The binder covers a surface of an Appr-1-p processing domain protein from Actinomycetes that is built largely from glycine-rich loops. Exposed backbone lies beside a histidine and a tryptophan, with arginines scattered around them.

The target sequence is: MPTTHTTGDLLTLGLPALAHGCNCRGSMAGGIARQVRERWPALVREYERRCLAGEFRLGDVMPWETPEGVVVYNLATQVERGADARLEAIDATVRAALADAAARGIDRLGVPHLGSGIGGLRWPDVWKLLEDAGAGSPVELVVVGRVHRDRG

The starting design, a helical minibinder of 78 residues, is: VKPFDPKLWQKLADQLTDDQLDELAEITDSIIVHGEAPYEKNYQDFKDLFMKNLGMKEKDIKEVFESLFNNLLGPPSQ

Predicted complex (target, then binder):
């Protein structure tokens, strides 16, 4: 499927699945990770448990079925917090999430600008990976950029 | 323009609160989505964020922003 790019709120676009980047330290502090933390506390408790037990390592994917019926893919894209995003981990985790989504009969997977911004990766490199991953999948990758919010 | 320094970036980002990281994420997403068109607004928002919250000098903020901008919109590495 061609990878597409749109703007909006990843969590409220009505997508059947979404993914976001996670560290392996058990912290969901900023960006999309903070929104996931606020929306689904049970997801965060399992993510934290796995991190503390050494059961969530770089390249791992933790699927989570929400009460709303959306599947959330928690992608181990970095070890440490902050600017530690790994291009190879994004590639591996996105491909694993697409495979899981396809097996569930899900037709679209929403992703943010993975590893770019806070994570410190070059967006053109990440975009190339997402295009290549999407091309090999029946699941459409939908890249969602946030709309700038007025802070009042 | 200096190359993007991931270690400096991590040190700066580590000093921000959750709310400030959300503001930063919106700025970087705006750069990715809109490119050069809103350059001055994105720079002013970035400058306000780092000057008001970390007390950085404008010269240093400008260097970081330019390197970040090129990192987000520059050509692919391969």
């Amino acid at each position: 499927m061609p990878t597409t790019h749109t703007t909006g709120d990843l969590l409220t676009l009505g997508l059947p699945a979404l993914a976001h980047g996670c560290n392996c330290r058990g912290s969901m502090a900023g960006g999309i990770a903070r929104q996931v933390r606020e929306r689904w506390p049970a997801l965060v408790r399992e993510y934290e448990r796995r991190c503390l037990a050494g059961e969530f390592r770089l390249g791992d994917v933790m699927p989570w079925e929400t009460p709303e019926g959306v599947v959330v893919y928690n992608l181990a894209t970095q070890v440490e917090r902050g600017a530690d995003a790994r291009l190879e981990a994004i590639d591996a985790t996105v491909r694993a999430a697409l495979a899981d989504a396809a097996a569930r009969g899900i037709d679209r997977l929403g992703v943010p600008h993975l590893g770019s911004g806070i994570g410190g990766l070059r967006w053109p490199d990440v975009w190339k990976l997402l295009e290549d991953a999407g091309a090999g999948s029946p699941v459409e990758l939908v890249v969602v950029g946030r709309v700038h919010r007025d802070r009042g | 323009v200096k190359p993007f320094d991931p270690k400096l970036w991590q040190k700066l980002a580590d000093q921000l609160t959750d709310d400030q990281l959300d503001e930063l994420a919106e700025i970087t997403d705006s750069i990715i989505v809109h490119g050069e068109a809103p350059y001055e607004k994105n720079y002013q928002d970035f400058k306000d964020l780092f000057m008001k919250n970390l007390g950085m000098k404008e010269k240093d903020i400008k260097e970081v922003f330019e390197s970040l901008f090129n990192n987000l919109l520059g050509p692919p590495s391969q």

Every structure and binding effect here is computed, not measured. Each candidate makes one change to the template, meaning the best design so far, and is compared with it.

## Candidate 1: N71Y

In the binder's fourth helix, N71Y decreases predicted affinity. N71 hydrogen-bonds to the backbone of target G120 and rests against R122. Tyrosine keeps both interactions and spreads over G120 and L121, but binder F4 loses its contact with G120. The large ring may gain its place at F4's expense.

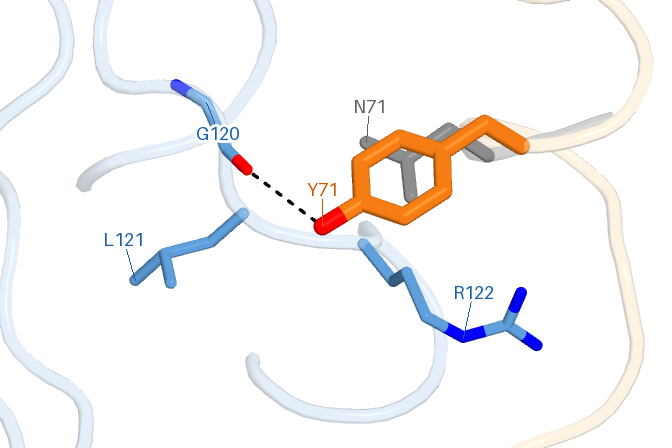
N71Y beside target G120, L121 and R122, with the old side chain in gray, the new one in orange and target residues in blue. The close-ups each come from a single predicted structure, whose polar contacts are dashed; some don't hold up in repeat predictions, and the text doesn't count them.

## Candidate 2: I32L

I32L, in the second helix, is predicted to make the binder looser than the template. Isoleucine sits against target H113 and W123, and leucine touches both while also reaching S116. Since the two side chains are similarly hydrophobic, the difference probably lies in how their branching fits this spot.

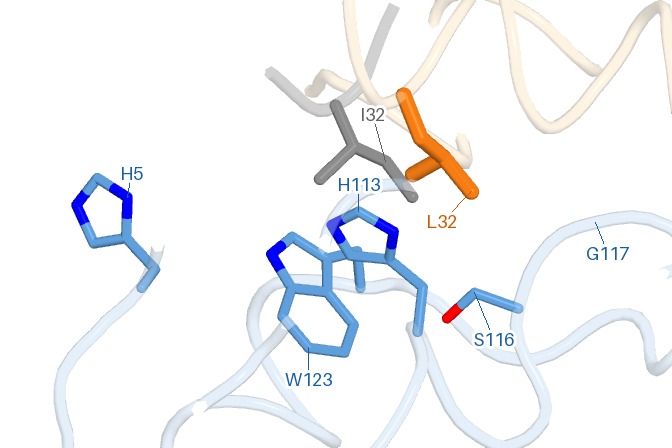
I32L among target H5, H113, S116, G117 and W123.

## Candidate 3: K41E

The binder bearing K41E is expected to stick as well as the template. This third-helix lysine only grazes target H148, and glutamate is similarly peripheral to H148 and R151. Even a charge reversal seems to matter little so far out, and K41 stays.

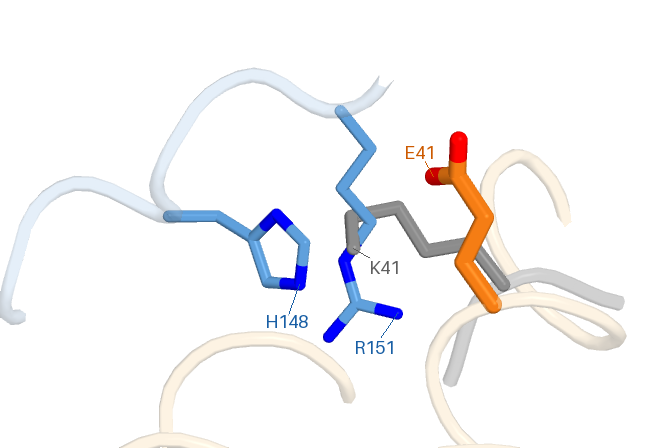
K41E near target H148 and R151.

## Candidate 4: N70E

The N70E change increases the binder's computed affinity. From the fourth helix, asparagine only brushes target R122, whereas glutamate forms a salt bridge with it. Next door, binder N71 gains a hydrogen bond to the backbone of target L121. Pairing opposite charges plausibly steadies this stretch, and the candidate becomes the template.

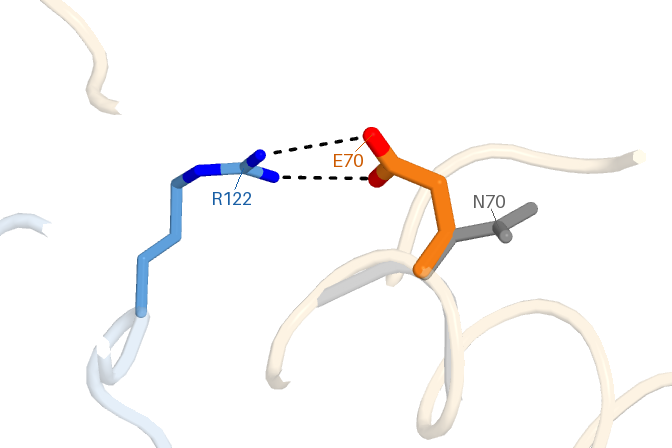
N70E beside target R122.

## Candidate 5: E26R

E26R leaves the modelled binder neither tighter nor looser. Glutamate in the second helix lies against target R146 and forms a salt bridge, while arginine makes only glancing contact with R146 and H148. That bridge appears dispensable, so a charge pair in a structure need not add much. The template keeps E26.

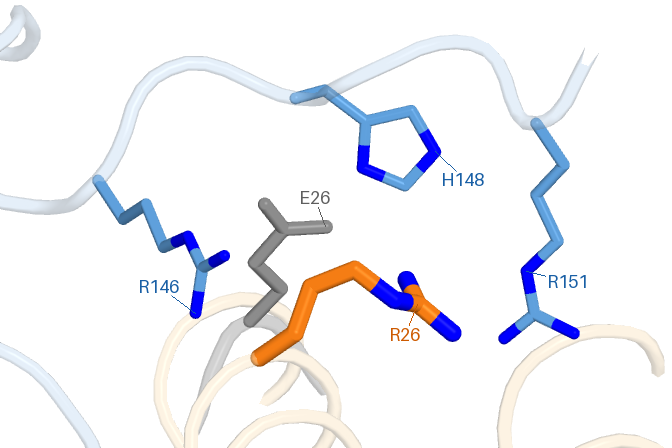
E26R near target R146, H148 and R151.

## Candidate 6: E70A

With E70A, the binder is predicted to stick worse than the template. Alanine cannot form the salt bridge to target R122, and binder N71 loses hydrogen bonds to the backbone of target L121 and W123. This supports the idea that the glutamate also helps seat its neighbor, and E70 stays.

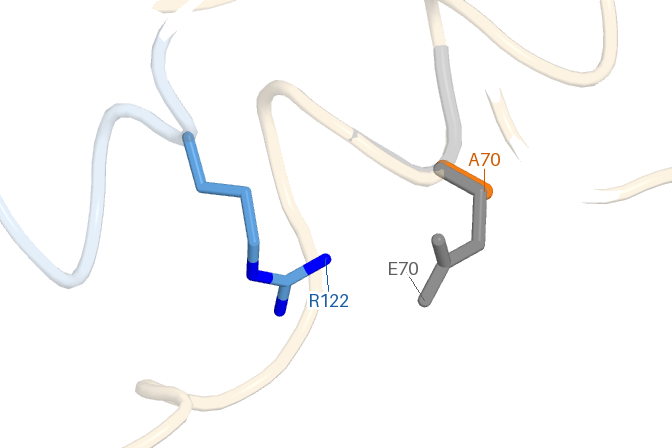
E70A beside target R122.

## Candidate 7: P75Q

In the binder's tail, P75Q does not alter predicted affinity. Proline and glutamine both hydrogen-bond to target R122 through their backbone, which probably explains why one side chain can stand in for the other. The change is not carried forward.

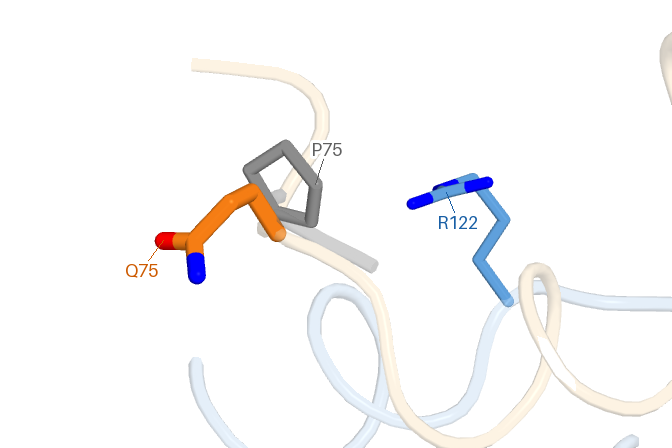
P75Q beside target R122.

## Candidate 8: E70D

E70D is expected to make the binder neither tighter nor looser. Aspartate is a carbon shorter than glutamate, yet it keeps the salt bridge to target R122 and adds a hydrogen bond from its own backbone. Alongside asparagine and alanine, this suggests that negative charge matters more here than length. The template retains glutamate.

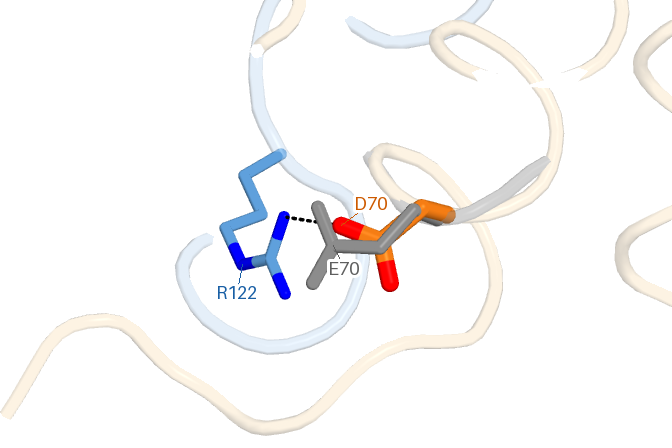
E70D beside target R122.

## Candidate 9: L72A

The binder bearing L72A is predicted to stick far worse than the template. This fourth-helix leucine lightly touches target S116, G117, L121, W123 and P124, while alanine reaches only W123 and P124. Although each contact looks minor, leucine may fill a space between the proteins that a methyl group leaves empty.

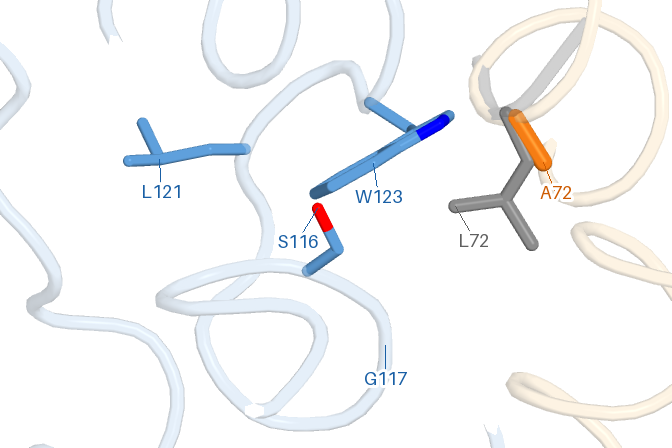
L72A among target S116, G117, L121 and W123.

## Candidate 10: F4N

In the binder's opening loop, F4N lowers computed affinity. Phenylalanine lies on target G120, but asparagine finds no lasting contact, and binder W9 loses its hydrogen bonds to the backbone of target G117 and I118. Glycine leaves room for a flat ring to approach the backbone, and this ring may also help position W9.

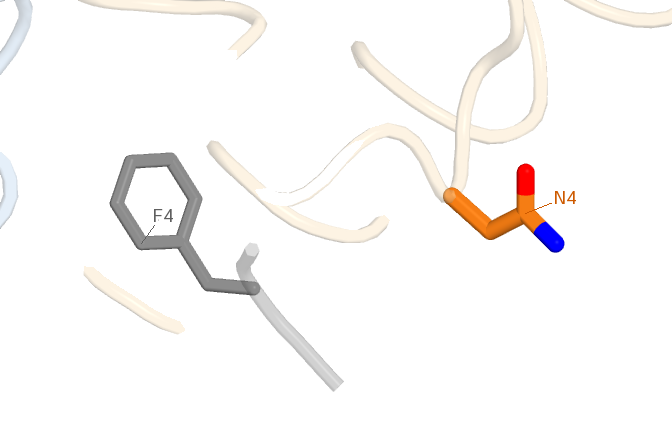
F4N, with the old binder laid onto the new pose.

## Candidate 11: D18Y

D18Y makes for a binder with about the same predicted grip as the template. At this second-helix position, tyrosine keeps the contact with target A29 but gives up the salt bridge to R37. New bridges, from binder E23 to target R151 and binder E26 to target R149, may compensate. D18 stays.

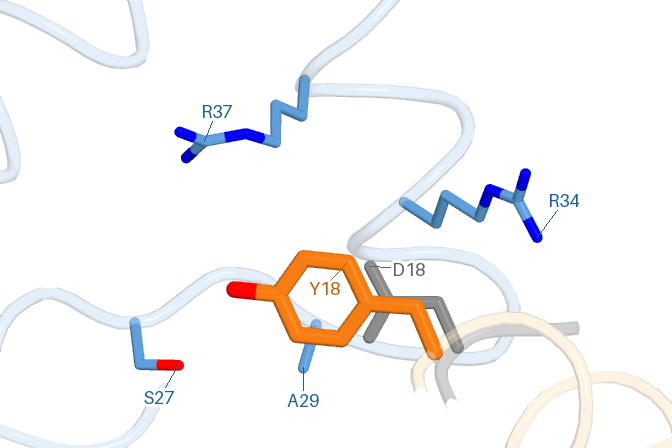
D18Y near target S27, A29, R34 and R37.

## Candidate 12: L73T

Carrying L73T, the binder is expected to stick better than the template. Both leucine and threonine only skim target P124 from the fourth helix. Farther away, binder Q10 gains contact with target G82 and A83, but it also does so in candidates that bring no improvement. The contacts therefore leave the gain unexplained. L73T joins N70E in the template.

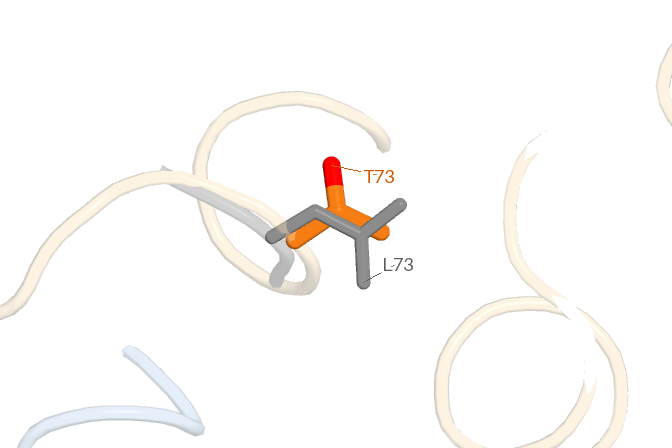
L73T, with no target residue close enough to be drawn.

## Candidate 13: S30L

The S30L change has no clear effect on modelled affinity. Serine in the second helix has no steady partner on the target, whereas leucine reaches target V147. An added hydrophobic contact is apparently not enough here, and the template keeps serine.

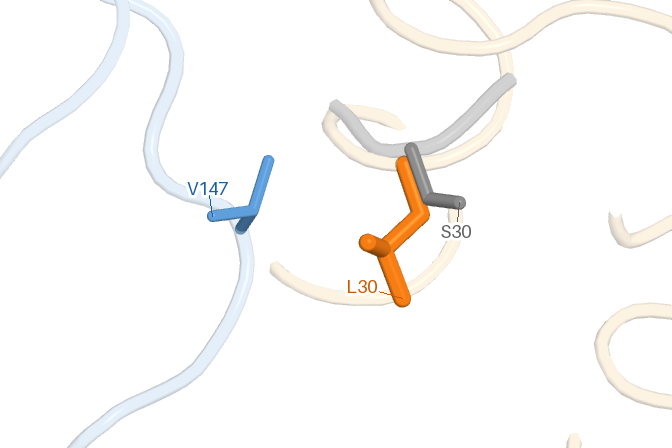
S30L beside target V147.

## Candidate 14: N71H

N71H is predicted to leave the binder about as tight as the template. Histidine preserves asparagine's hydrogen bonds to the backbone of target G120, L121 and W123, adds one to that of R122 and leans on L121. A ring smaller than tyrosine's seems acceptable, but the extra contacts bring no evident benefit, so N71 stays.

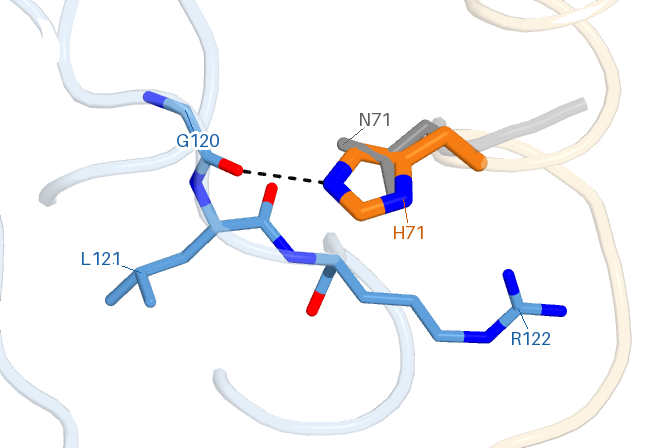
N71H beside target G120, L121 and R122.

## Candidate 15: W9N

The binder with W9N sticks worse than the template in the predictions. From the first helix, tryptophan hydrogen-bonds to the backbone of target G117 and I118. Asparagine instead sits against G82 and A83, while binder F4 shifts from target G120 to G117 and I118. The shorter side chain probably cannot reach the same backbone, and the surrounding contacts rearrange.

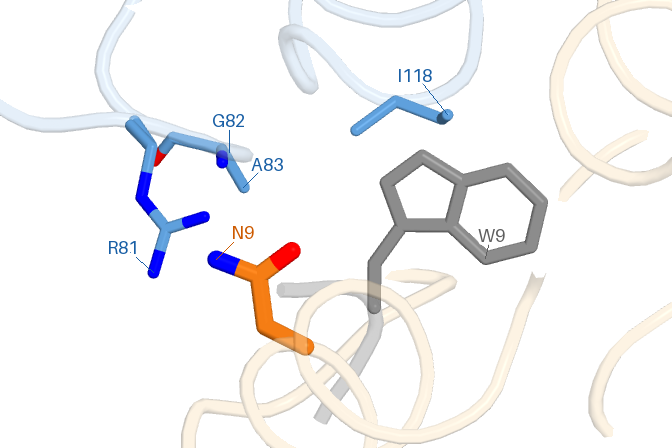
W9N near target R81, G82, A83 and I118, with the old binder laid onto the new pose.

## Candidate 16: P38G

In the binder's third helix, P38G raises predicted affinity. Neither residue makes sustained contact with the target, so the interface offers no direct explanation. Replacing rigid proline with flexible glycine might let the binder's own backbone settle more comfortably. The change is carried into the template.

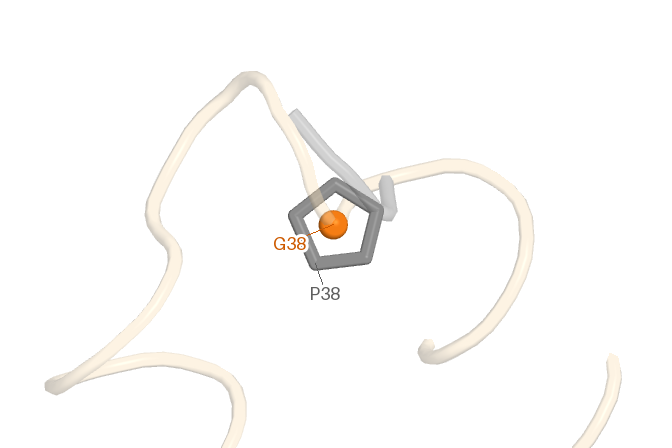
P38G, with no target residue near enough to show.

## Candidate 17: I32H

I32H is expected to make the binder much looser than the template. Histidine still lies against target H113 and W123, and even adds a hydrogen bond to S116. Burying a polar ring may cost more than that bond repays. Together with the leucine result, this suggests that both shape and hydrophobicity count here.

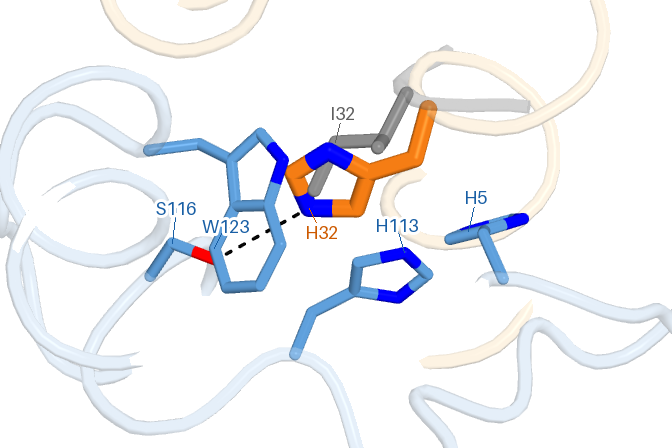
I32H among target H5, H113, S116 and W123.

## Candidate 18: N71Q

The binder bearing N71Q is computed to stick as well as the template. Glutamine keeps the hydrogen bonds to target G120 and W123, and trades the one to L121 for one to R122. Like histidine, it seems to be an adequate polar substitute of moderate size. The template keeps asparagine.

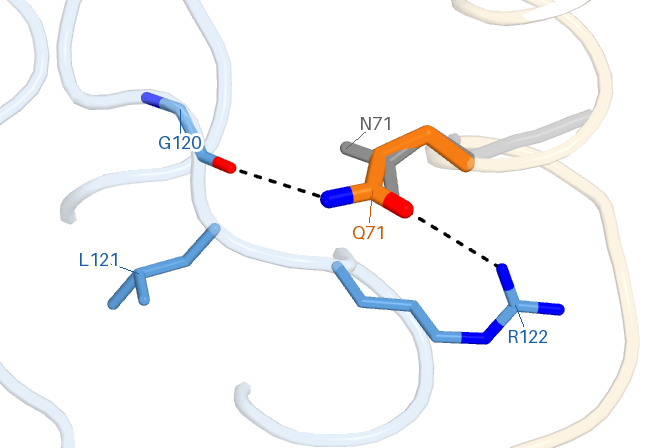
N71Q beside target G120, L121 and R122.

## Candidate 19: L72V

The L72V change reduces predicted affinity. In this template leucine rests on target S116, whereas valine rests on W123. Valine is hydrophobic but shorter, so, as with alanine, the likely problem is too little side chain for the space. L72 stays.

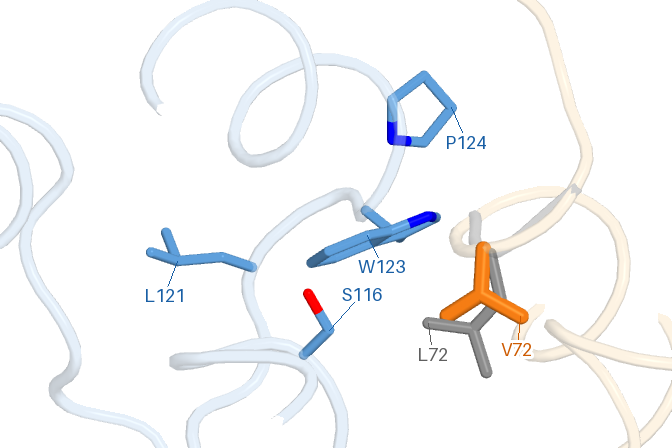
L72V among target S116, L121, W123 and P124.

## What this target wants

The best design combines N70E, L73T and P38G, and is predicted to bind far better than the starting design.

Its sequence is: VKPFDPKLWQKLADQLTDDQLDELAEITDSIIVHGEAGYEKNYQDFKDLFMKNLGMKEKDIKEVFESLFENLTGPPSQ

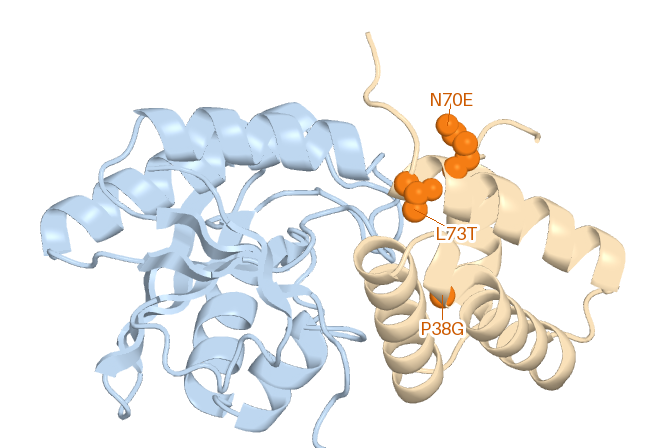
The final complex, with the target in pale blue, the binder in pale orange and the changes P38G, N70E and L73T as orange spheres.

The predictions favor closely fitted hydrophobic side chains around target H113, S116 and W123: isoleucine at binder position 32 and leucine at 72. The largest losses come from histidine at 32 and alanine at 72, and even conservative replacements fare worse. Along the target's glycine-rich loop, the binder's aromatic F4 and W9 are each preferred to asparagine.

Near target R122, the predictions favor an acidic residue at binder position 70, either glutamate or aspartate. Position 71 suits a moderately sized polar side chain that can bond to the target's backbone, with tyrosine best avoided. The salt bridges made by binder D18 and E26 appear more negotiable.

Finally, threonine at binder position 73 and glycine at 38 are favored despite little or no target contact. Positions at the margins are thus worth exploring, provided F4, W9, I32, L72 and the negative charge at 70 stay in place.